# Fitting a nanobody to a glycerol operon regulatory protein

A proline sits in a short loop between two strands of the target, the glycerol operon regulatory protein from Nonomuraea. Glutamates lie on either side of it, and a nearby helical stretch adds histidines and a cysteine to the site.

The target sequence, which may be a single domain of the protein: MSHVQSVSKAACVLRTLAGTQRPLSVRELAGRTGIPRSTVHALCTTMCHEGLVEAEPGEGYRLGTLGRRLTPR

The starting nanobody: QVQLQESGGGLVQAGGSLRLSCAASGRISGNVIIGWFRQAPGKEREFVAAISWSSGRAKYVDSVKGRFTISRDNSKNTVYLEMNSLKPEDTAVYYCGAIEAAHYTDDWLEGFVYWGQGTQVTVSS

Predicted structure:
Amino acid sequence: MSHVQSVSKAACVLRTLAGTQRPLSVRELAGRTGIPRSTVHALCTTMCHEGLVEAEPGEGYRLGTLGRRLTPR
Amino acid sequence: QVQLQESGGGLVQAGGSLRLSCAASGRISGNVIIGWFRQAPGKEREFVAAISWSSGRAKYVDSVKGRFTISRDNSKNTVYLEMNSLKPEDTAVYYCGAIEAAHYTDDWLEGFVYWGQGTQVTVSS
Repeated sequence: MSHVQSVSKAACVLRTLAGTQRPLSVRELAGRTGIPRSTVHALCTTMCHEGLVEAEPGEGYRLGTLGRRLTPR
Repeated sequence: QVQLQESGGGLVQAGGSLRLSCAASGRISGNVIIGWFRQAPGKEREFVAAISWSSGRAKYVDSVKGRFTISRDNSKNTVYLEMNSLKPEDTAVYYCGAIEAAHYTDDWLEGFVYWGQGTQVTVSS
């Protein structure tokens, strides 16, 4: 009951982005995380609204301002 | 929904400059990409430039790199296209379009679904 799958999936996407120096597309994120593309799309849409990720024209997503502040140094 | 209105078109001599504006009304979410496209008579609409509303990062078609600059002013809900060193081949109707970032794949240009009415740019020799 206390485990929320969407939070775990969002964390997986964030860890994947934190491990790369370039934006990743929804297709690349789905391939690397095993999360279906439609779910990755919904997660990134929500996380972009929250500042956790940012959209890049023609490139995909990277960590946003909030996401970068949360990343270990 | 997002509504878009272009302005700033006109007639200019080759080598001249123009600034186009795209005013957006309605809700603009942080994952929106706003872009400029153009269509010359008898040709298909082509991509010119786009900017991420959230990051401010931009992408350009090769033929305009170094001459055109896209920017945004979040306080005015407006995207600008500064066009310098204009050439007669830049003559076209310029359209502002918008897409949520959900289509960031190889076909991201196909996801532009909100459009303005267009503004004419004419560059004379």

All structures and rankings here come from computation, and none reflects a measured affinity. Residues are numbered sequentially along each chain, without an antibody numbering scheme.

In the starting model, the binder's I33, S52, K59 and W108 gather around that proline, the target's P57, while the binder's Y104 rests against target A55 and Y61. Each variant is made from the best design so far, the incumbent, and compared with it.

## 1. D107N

What happens when D107N removes a negative charge from the binder's CDR3? The variant ranks about the same, and the starting design stays. Neither aspartate nor asparagine keeps a steady contact with the target, so the charge appears to matter little here.

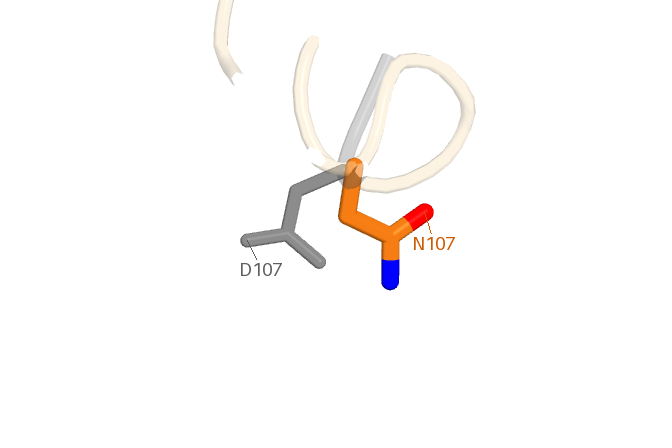
D107N is shown with the old side chain gray and the new one orange; target residues, blue in these close-ups, are too distant to be drawn here. Here and below, any dashes link polar atoms that lie close in one sampled model; only those that persist from model to model count as bonds in the text.

## 2. N31K, D107N and L109E

What if D107N comes with N31K in CDR1 and L109E in CDR3? This variant ranks far better, and all three mutations pass into the new incumbent.

The binder's N31 lay against target C48, whereas none of the new side chains touches the target consistently. Elsewhere, binder V32, A50 and S54 gain contact with target A55, P57 and E54, respectively, and binder S52 loses its packing against P57. The nanobody may have settled differently on the site, but the contacts do not show why, and no single mutation can take the credit.

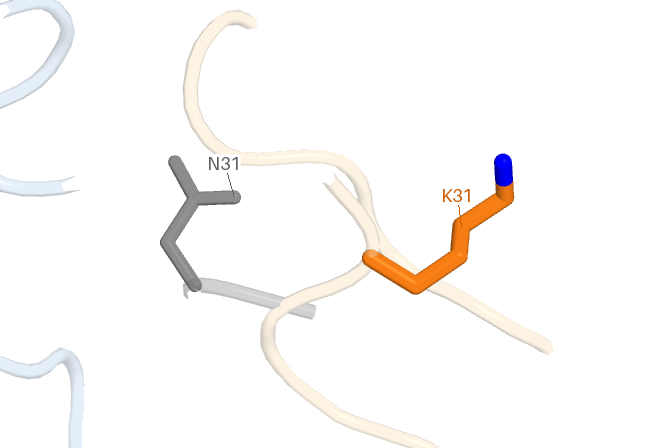
N31K is shown with the old binder laid onto the new pose and no target residue near enough to draw.

## 3. I33V

How does I33V, which trims one carbon from a CDR1 side chain, fare? It ranks worse and is dropped. Valine still meets target P57, and binder V32 gains contact with target C48. The longer isoleucine probably covers the nonpolar proline ring more fully.

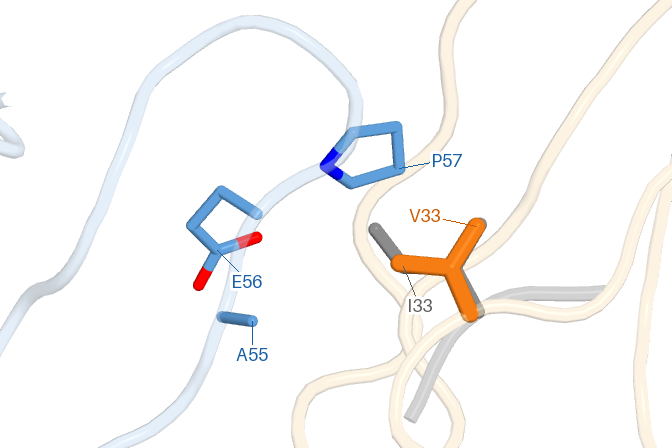
I33V appears beside target A55, E56 and P57.

## 4. G30T

What does giving a CDR1 glycine a side chain, through G30T, do? The result ranks far worse than the incumbent. Both residues only graze target H49, and binder I33 gains contact with target A55, so the contacts do not explain the fall. Glycine may permit a loop shape that branched threonine resists.

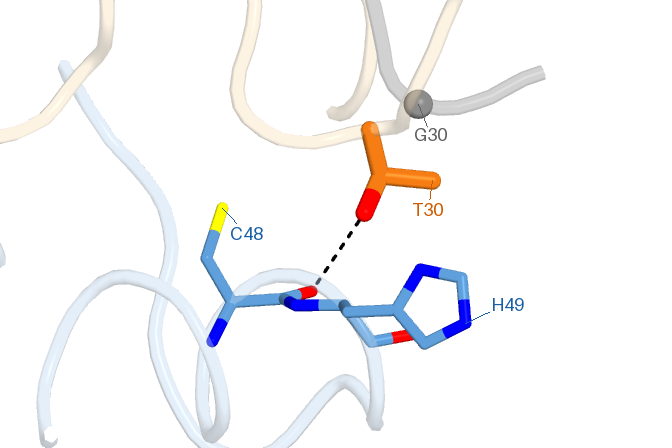
G30T is drawn with target C48 and H49.

## 5. V32I, A58T and V113N

How do V32I in CDR1, A58T in CDR2 and V113N in CDR3 work together? They rank far worse and are discarded. The variant cannot be placed reliably on the target. Of the replaced residues, only V32 had a steady contact, with target A55. Isoleucine might crowd that spot, but either of the other mutations could disturb the binder's loops.

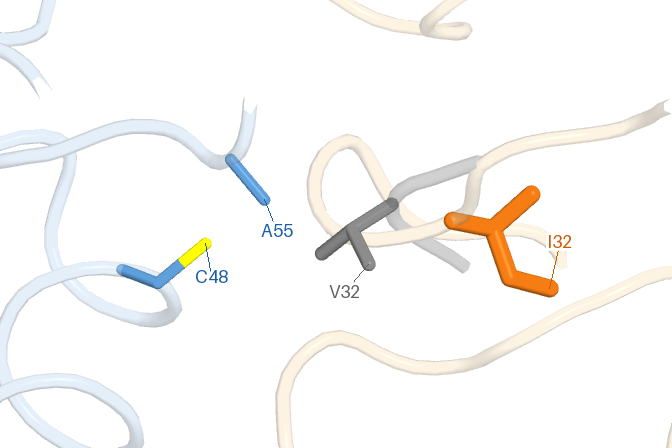
V32I is shown near target C48 and A55.

## 6. K31L

What follows when K31L exchanges the CDR1 lysine for a nonpolar leucine? The variant ranks better and becomes the incumbent. Neither residue has a lasting target contact, so the reason is unclear, though an effect on the shape of CDR1 is possible. The positive charge introduced earlier is evidently dispensable.

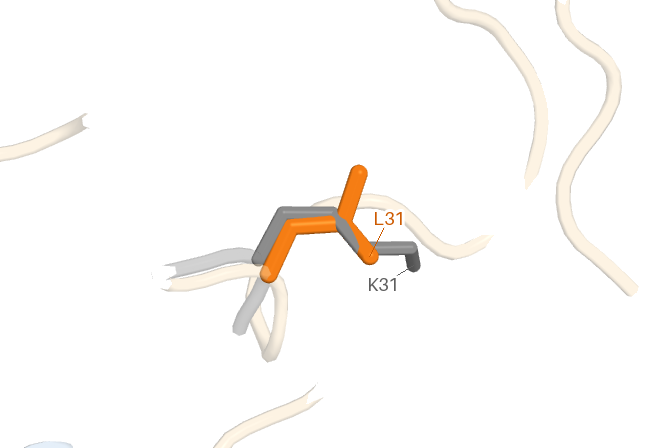
K31L appears with no target residue close enough to draw.

## 7. S54I, R57T and Y104M

Where do S54I and R57T in CDR2, with Y104M in CDR3, leave the design? It ranks far worse, so the incumbent stays.

No dependable arrangement of the complex emerges. In the incumbent, S54 touches target E54, and R57 lies along target E56 and R62. The binder's Y104 nestles against target A55, G60 and Y61, hydrogen bonds to the backbone of E56 and G60, and makes a backbone hydrogen bond to H41. Methionine lacks both the ring and the hydroxyl, a plausible cost that cannot be separated from the other mutations.

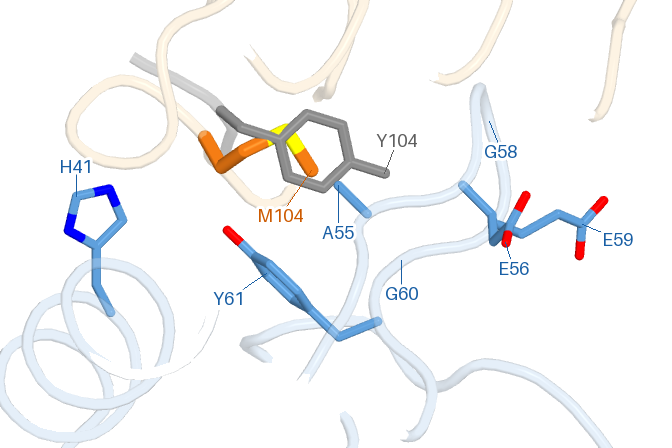
Y104M is shown among target residues including H41, A55, E56, G60 and Y61.

## 8. S52H, S54G and Y104F

What if Y104F keeps the aromatic ring while S52H and S54G alter CDR2? This combination ranks far worse and is set aside, with its position on the target uncertain. The binder's small S52 had hydrogen bonded to the backbone of target A55, where histidine may not fit. Glycine removes the side chain beside target E54, and phenylalanine has no hydroxyl to offer the target's backbone. Any of these could contribute.

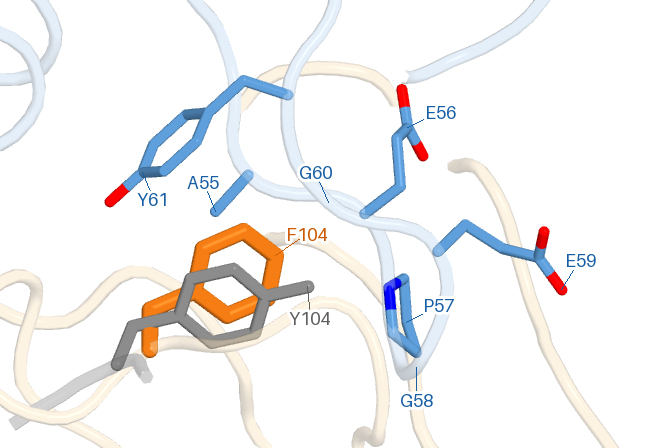
Y104F, with the variant laid onto the earlier design's pose, is shown beside target A55 through Y61.

## 9. I33V, I51L and K59Y

How does I33V do alongside the CDR2 mutations I51L and K59Y? The three rank far worse, and none is kept. Binder positions 33 and 59 still press against target P57, and position 51 still only brushes it. Binder A101 and Y104 gain packing with target H49 and E56, respectively, while binder R57 loses its packing with target R62. Since I33V ranked worse alone, it may account for part of the drop.

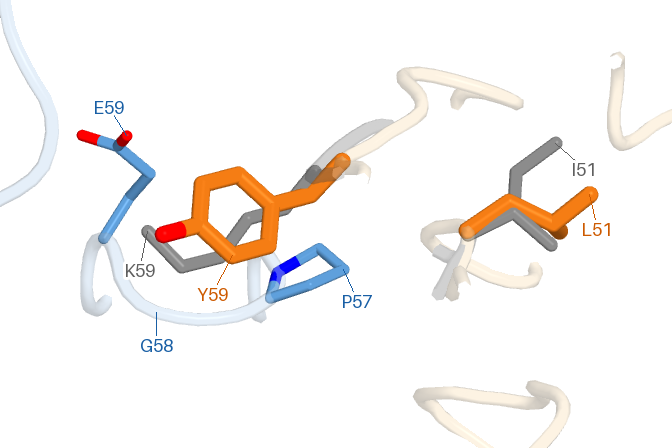
K59Y and I51L are drawn with target P57, G58 and E59.

## 10. A50L

What comes of enlarging a CDR2 alanine with A50L? The variant ranks far worse, leaving the incumbent in place. The alanine's methyl group sits against target P57, and with leucine the model finds no trustworthy placement. The space beside the proline is probably too tight for the larger side chain.

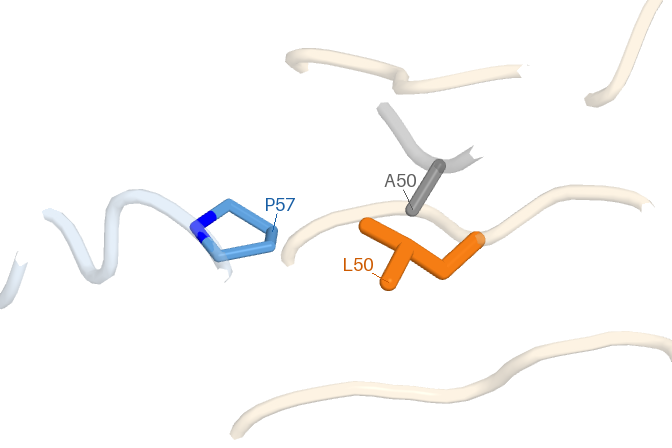
A50L is shown next to target P57.

## 11. Y104H

How does Y104H, which puts a smaller polar ring in CDR3, compare? It ranks far worse, and tyrosine stays. Histidine preserves the packing with target A55, G60 and Y61 and the backbone hydrogen bond to H41. It also forms hydrogen bonds with Y61, while binder S52 and K59 gain contact with target P57 and G58, respectively. However, the bonds to the backbone of target E56 and G60 disappear, suggesting that the reach of tyrosine's hydroxyl matters more than those gains.

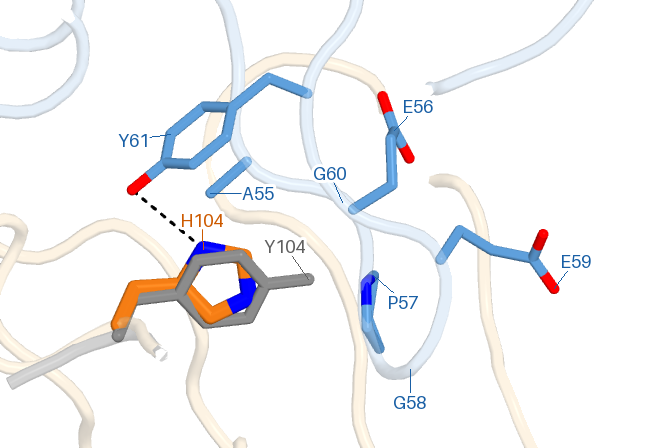
Y104H appears alongside target A55 through Y61.

## 12. I33H

What does histidine do in CDR1, as I33H? The mutation ranks far worse and is rejected. Isoleucine had rested on target P57, whereas this variant has no reliable fit. Together with I33V, this suggests that the proline favors a nonpolar partner of a particular size and shape.

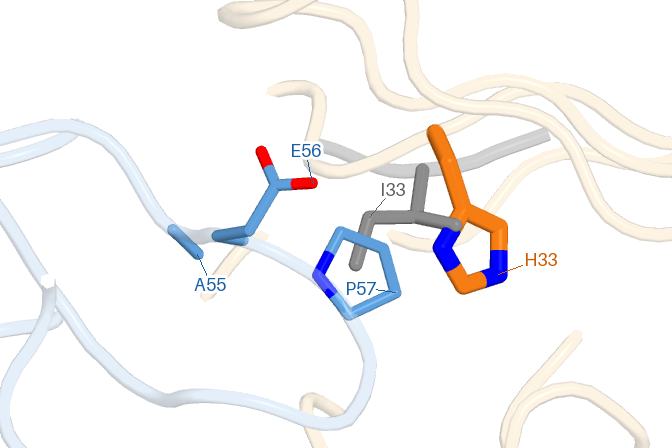
I33H is drawn with target A55, E56 and P57.

## 13. G30R, I33A and F112Y

What about G30R and I33A in CDR1, with F112Y in CDR3? Far worse is how they rank, so the incumbent holds. The modelled complex is too uncertain to read. Previously, binder G30 skimmed target H49, I33 met target P57, and F112 had no steady partner. Earlier single mutations make positions 30 and 33 plausible culprits, without isolating the cause here.

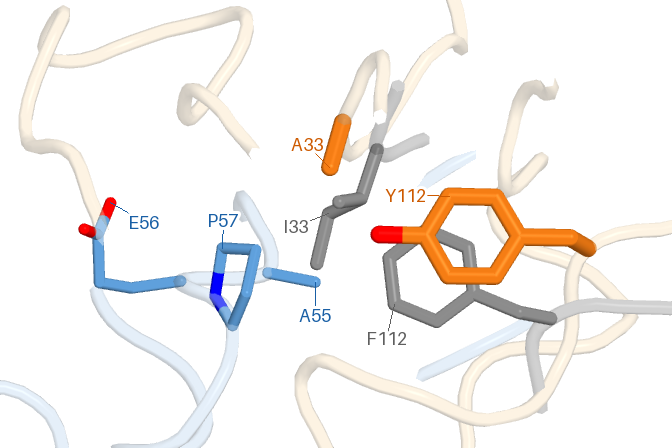
I33A and F112Y are shown with target A55, E56 and P57.

## 14. R57H

What is the effect of R57H, which replaces a charged CDR2 arginine? The ranking is essentially unchanged, and arginine is retained. Histidine keeps contact with target E56 and R62, adds a hydrogen bond to E56, and removes the close approach of like charges at R62. Reduced repulsion may be offset by weaker attraction to the glutamate.

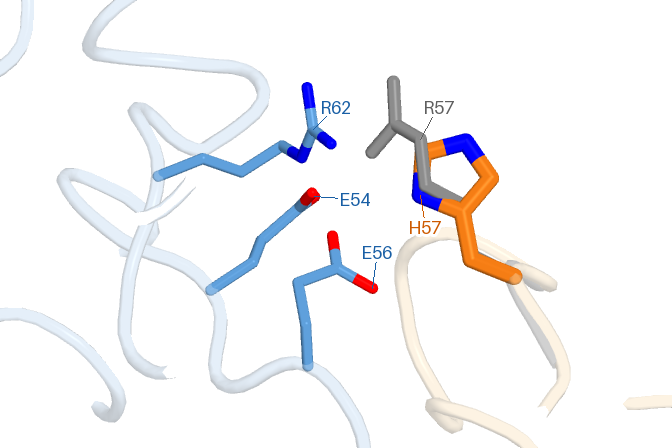
R57H appears with target E54, E56 and R62.

## 15. A102H

How does the design respond to a bulkier CDR3 residue, through A102H? It ranks about level with the incumbent, which keeps its alanine. Both residues make a backbone hydrogen bond to target H41. Such a bond need not depend on the binder's side chain, which may explain the tolerance.

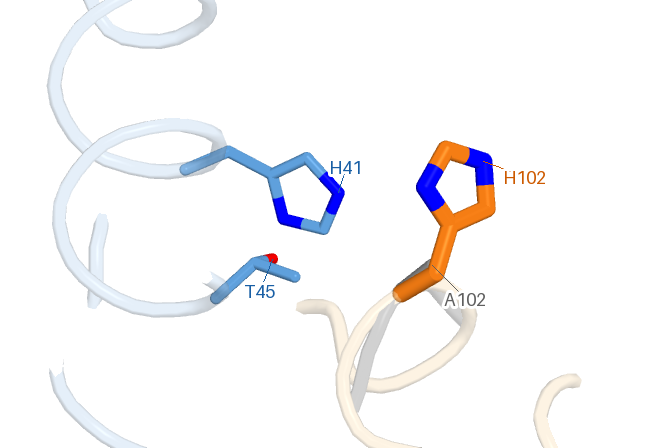
A102H is shown near target H41 and T45.

## 16. Y104A

What happens when Y104A shortens the CDR3 tyrosine's side chain to a methyl group? The variant ranks far worse and is not kept. It cannot be positioned with confidence, probably because alanine replaces neither the ring against target A55, G60 and Y61 nor the hydroxyl that reaches the target's backbone.

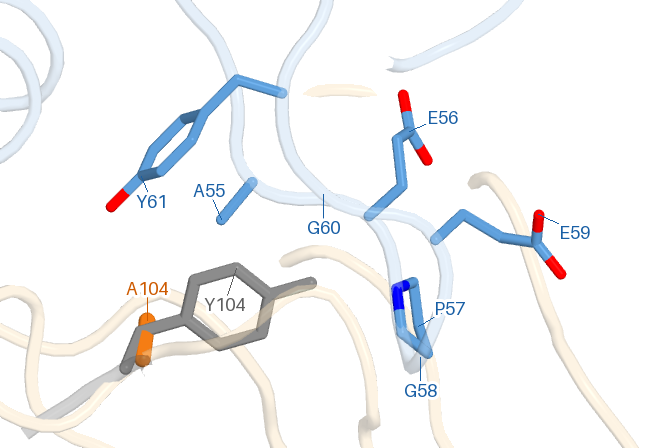
Y104A, with the variant laid onto the earlier design's pose, is drawn beside target A55 through Y61.

## What this target wants from a binder

The best design overall is variant 6, which carries N31L, D107N and L109E. It ranks far better than the start and has a confidently predicted interface.

Its sequence: QVQLQESGGGLVQAGGSLRLSCAASGRISGLVIIGWFRQAPGKEREFVAAISWSSGRAKYVDSVKGRFTISRDNSKNTVYLEMNSLKPEDTAVYYCGAIEAAHYTDNWEEGFVYWGQGTQVTVSS

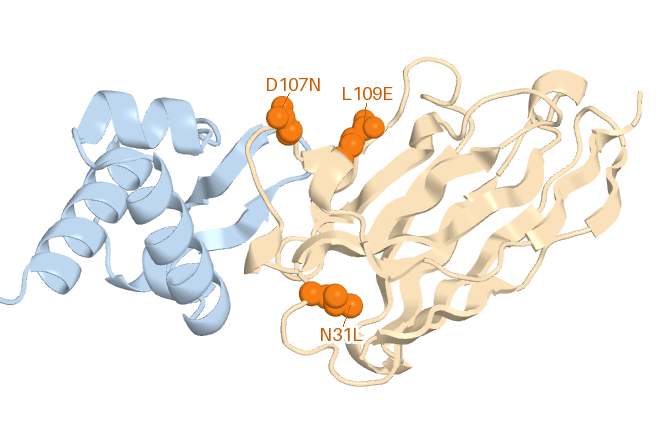
The whole final complex is shown with the target pale blue, the binder pale orange and the side chains that differ from the start as orange spheres.

The predictions favor a close fit around target P57, supplied by binder I33, A50, K59 and W108, with isoleucine at 33 and a small residue at 50. They also favor tyrosine at binder position 104, apparently for both its ring and its hydrogen bonds to the target's backbone.

Around this core, the binder's V32 and small polar S52, S54 and S55 line target E54 through E56. Binder A101 touches target T45, and binder D106 hydrogen bonds to the backbone of target V26 and R27. None of these binder residues is mutated alone, so their preferences remain open. Histidine is tolerated at binder positions 57 and 102, and leucine is preferred to lysine at 31.

The computed gains come from mutations that make no steady target contact, so such positions deserve attention. Within the interface, the predictions argue against shrinking I33 or making it polar, putting leucine in place of A50, swapping G30 for threonine, and replacing Y104.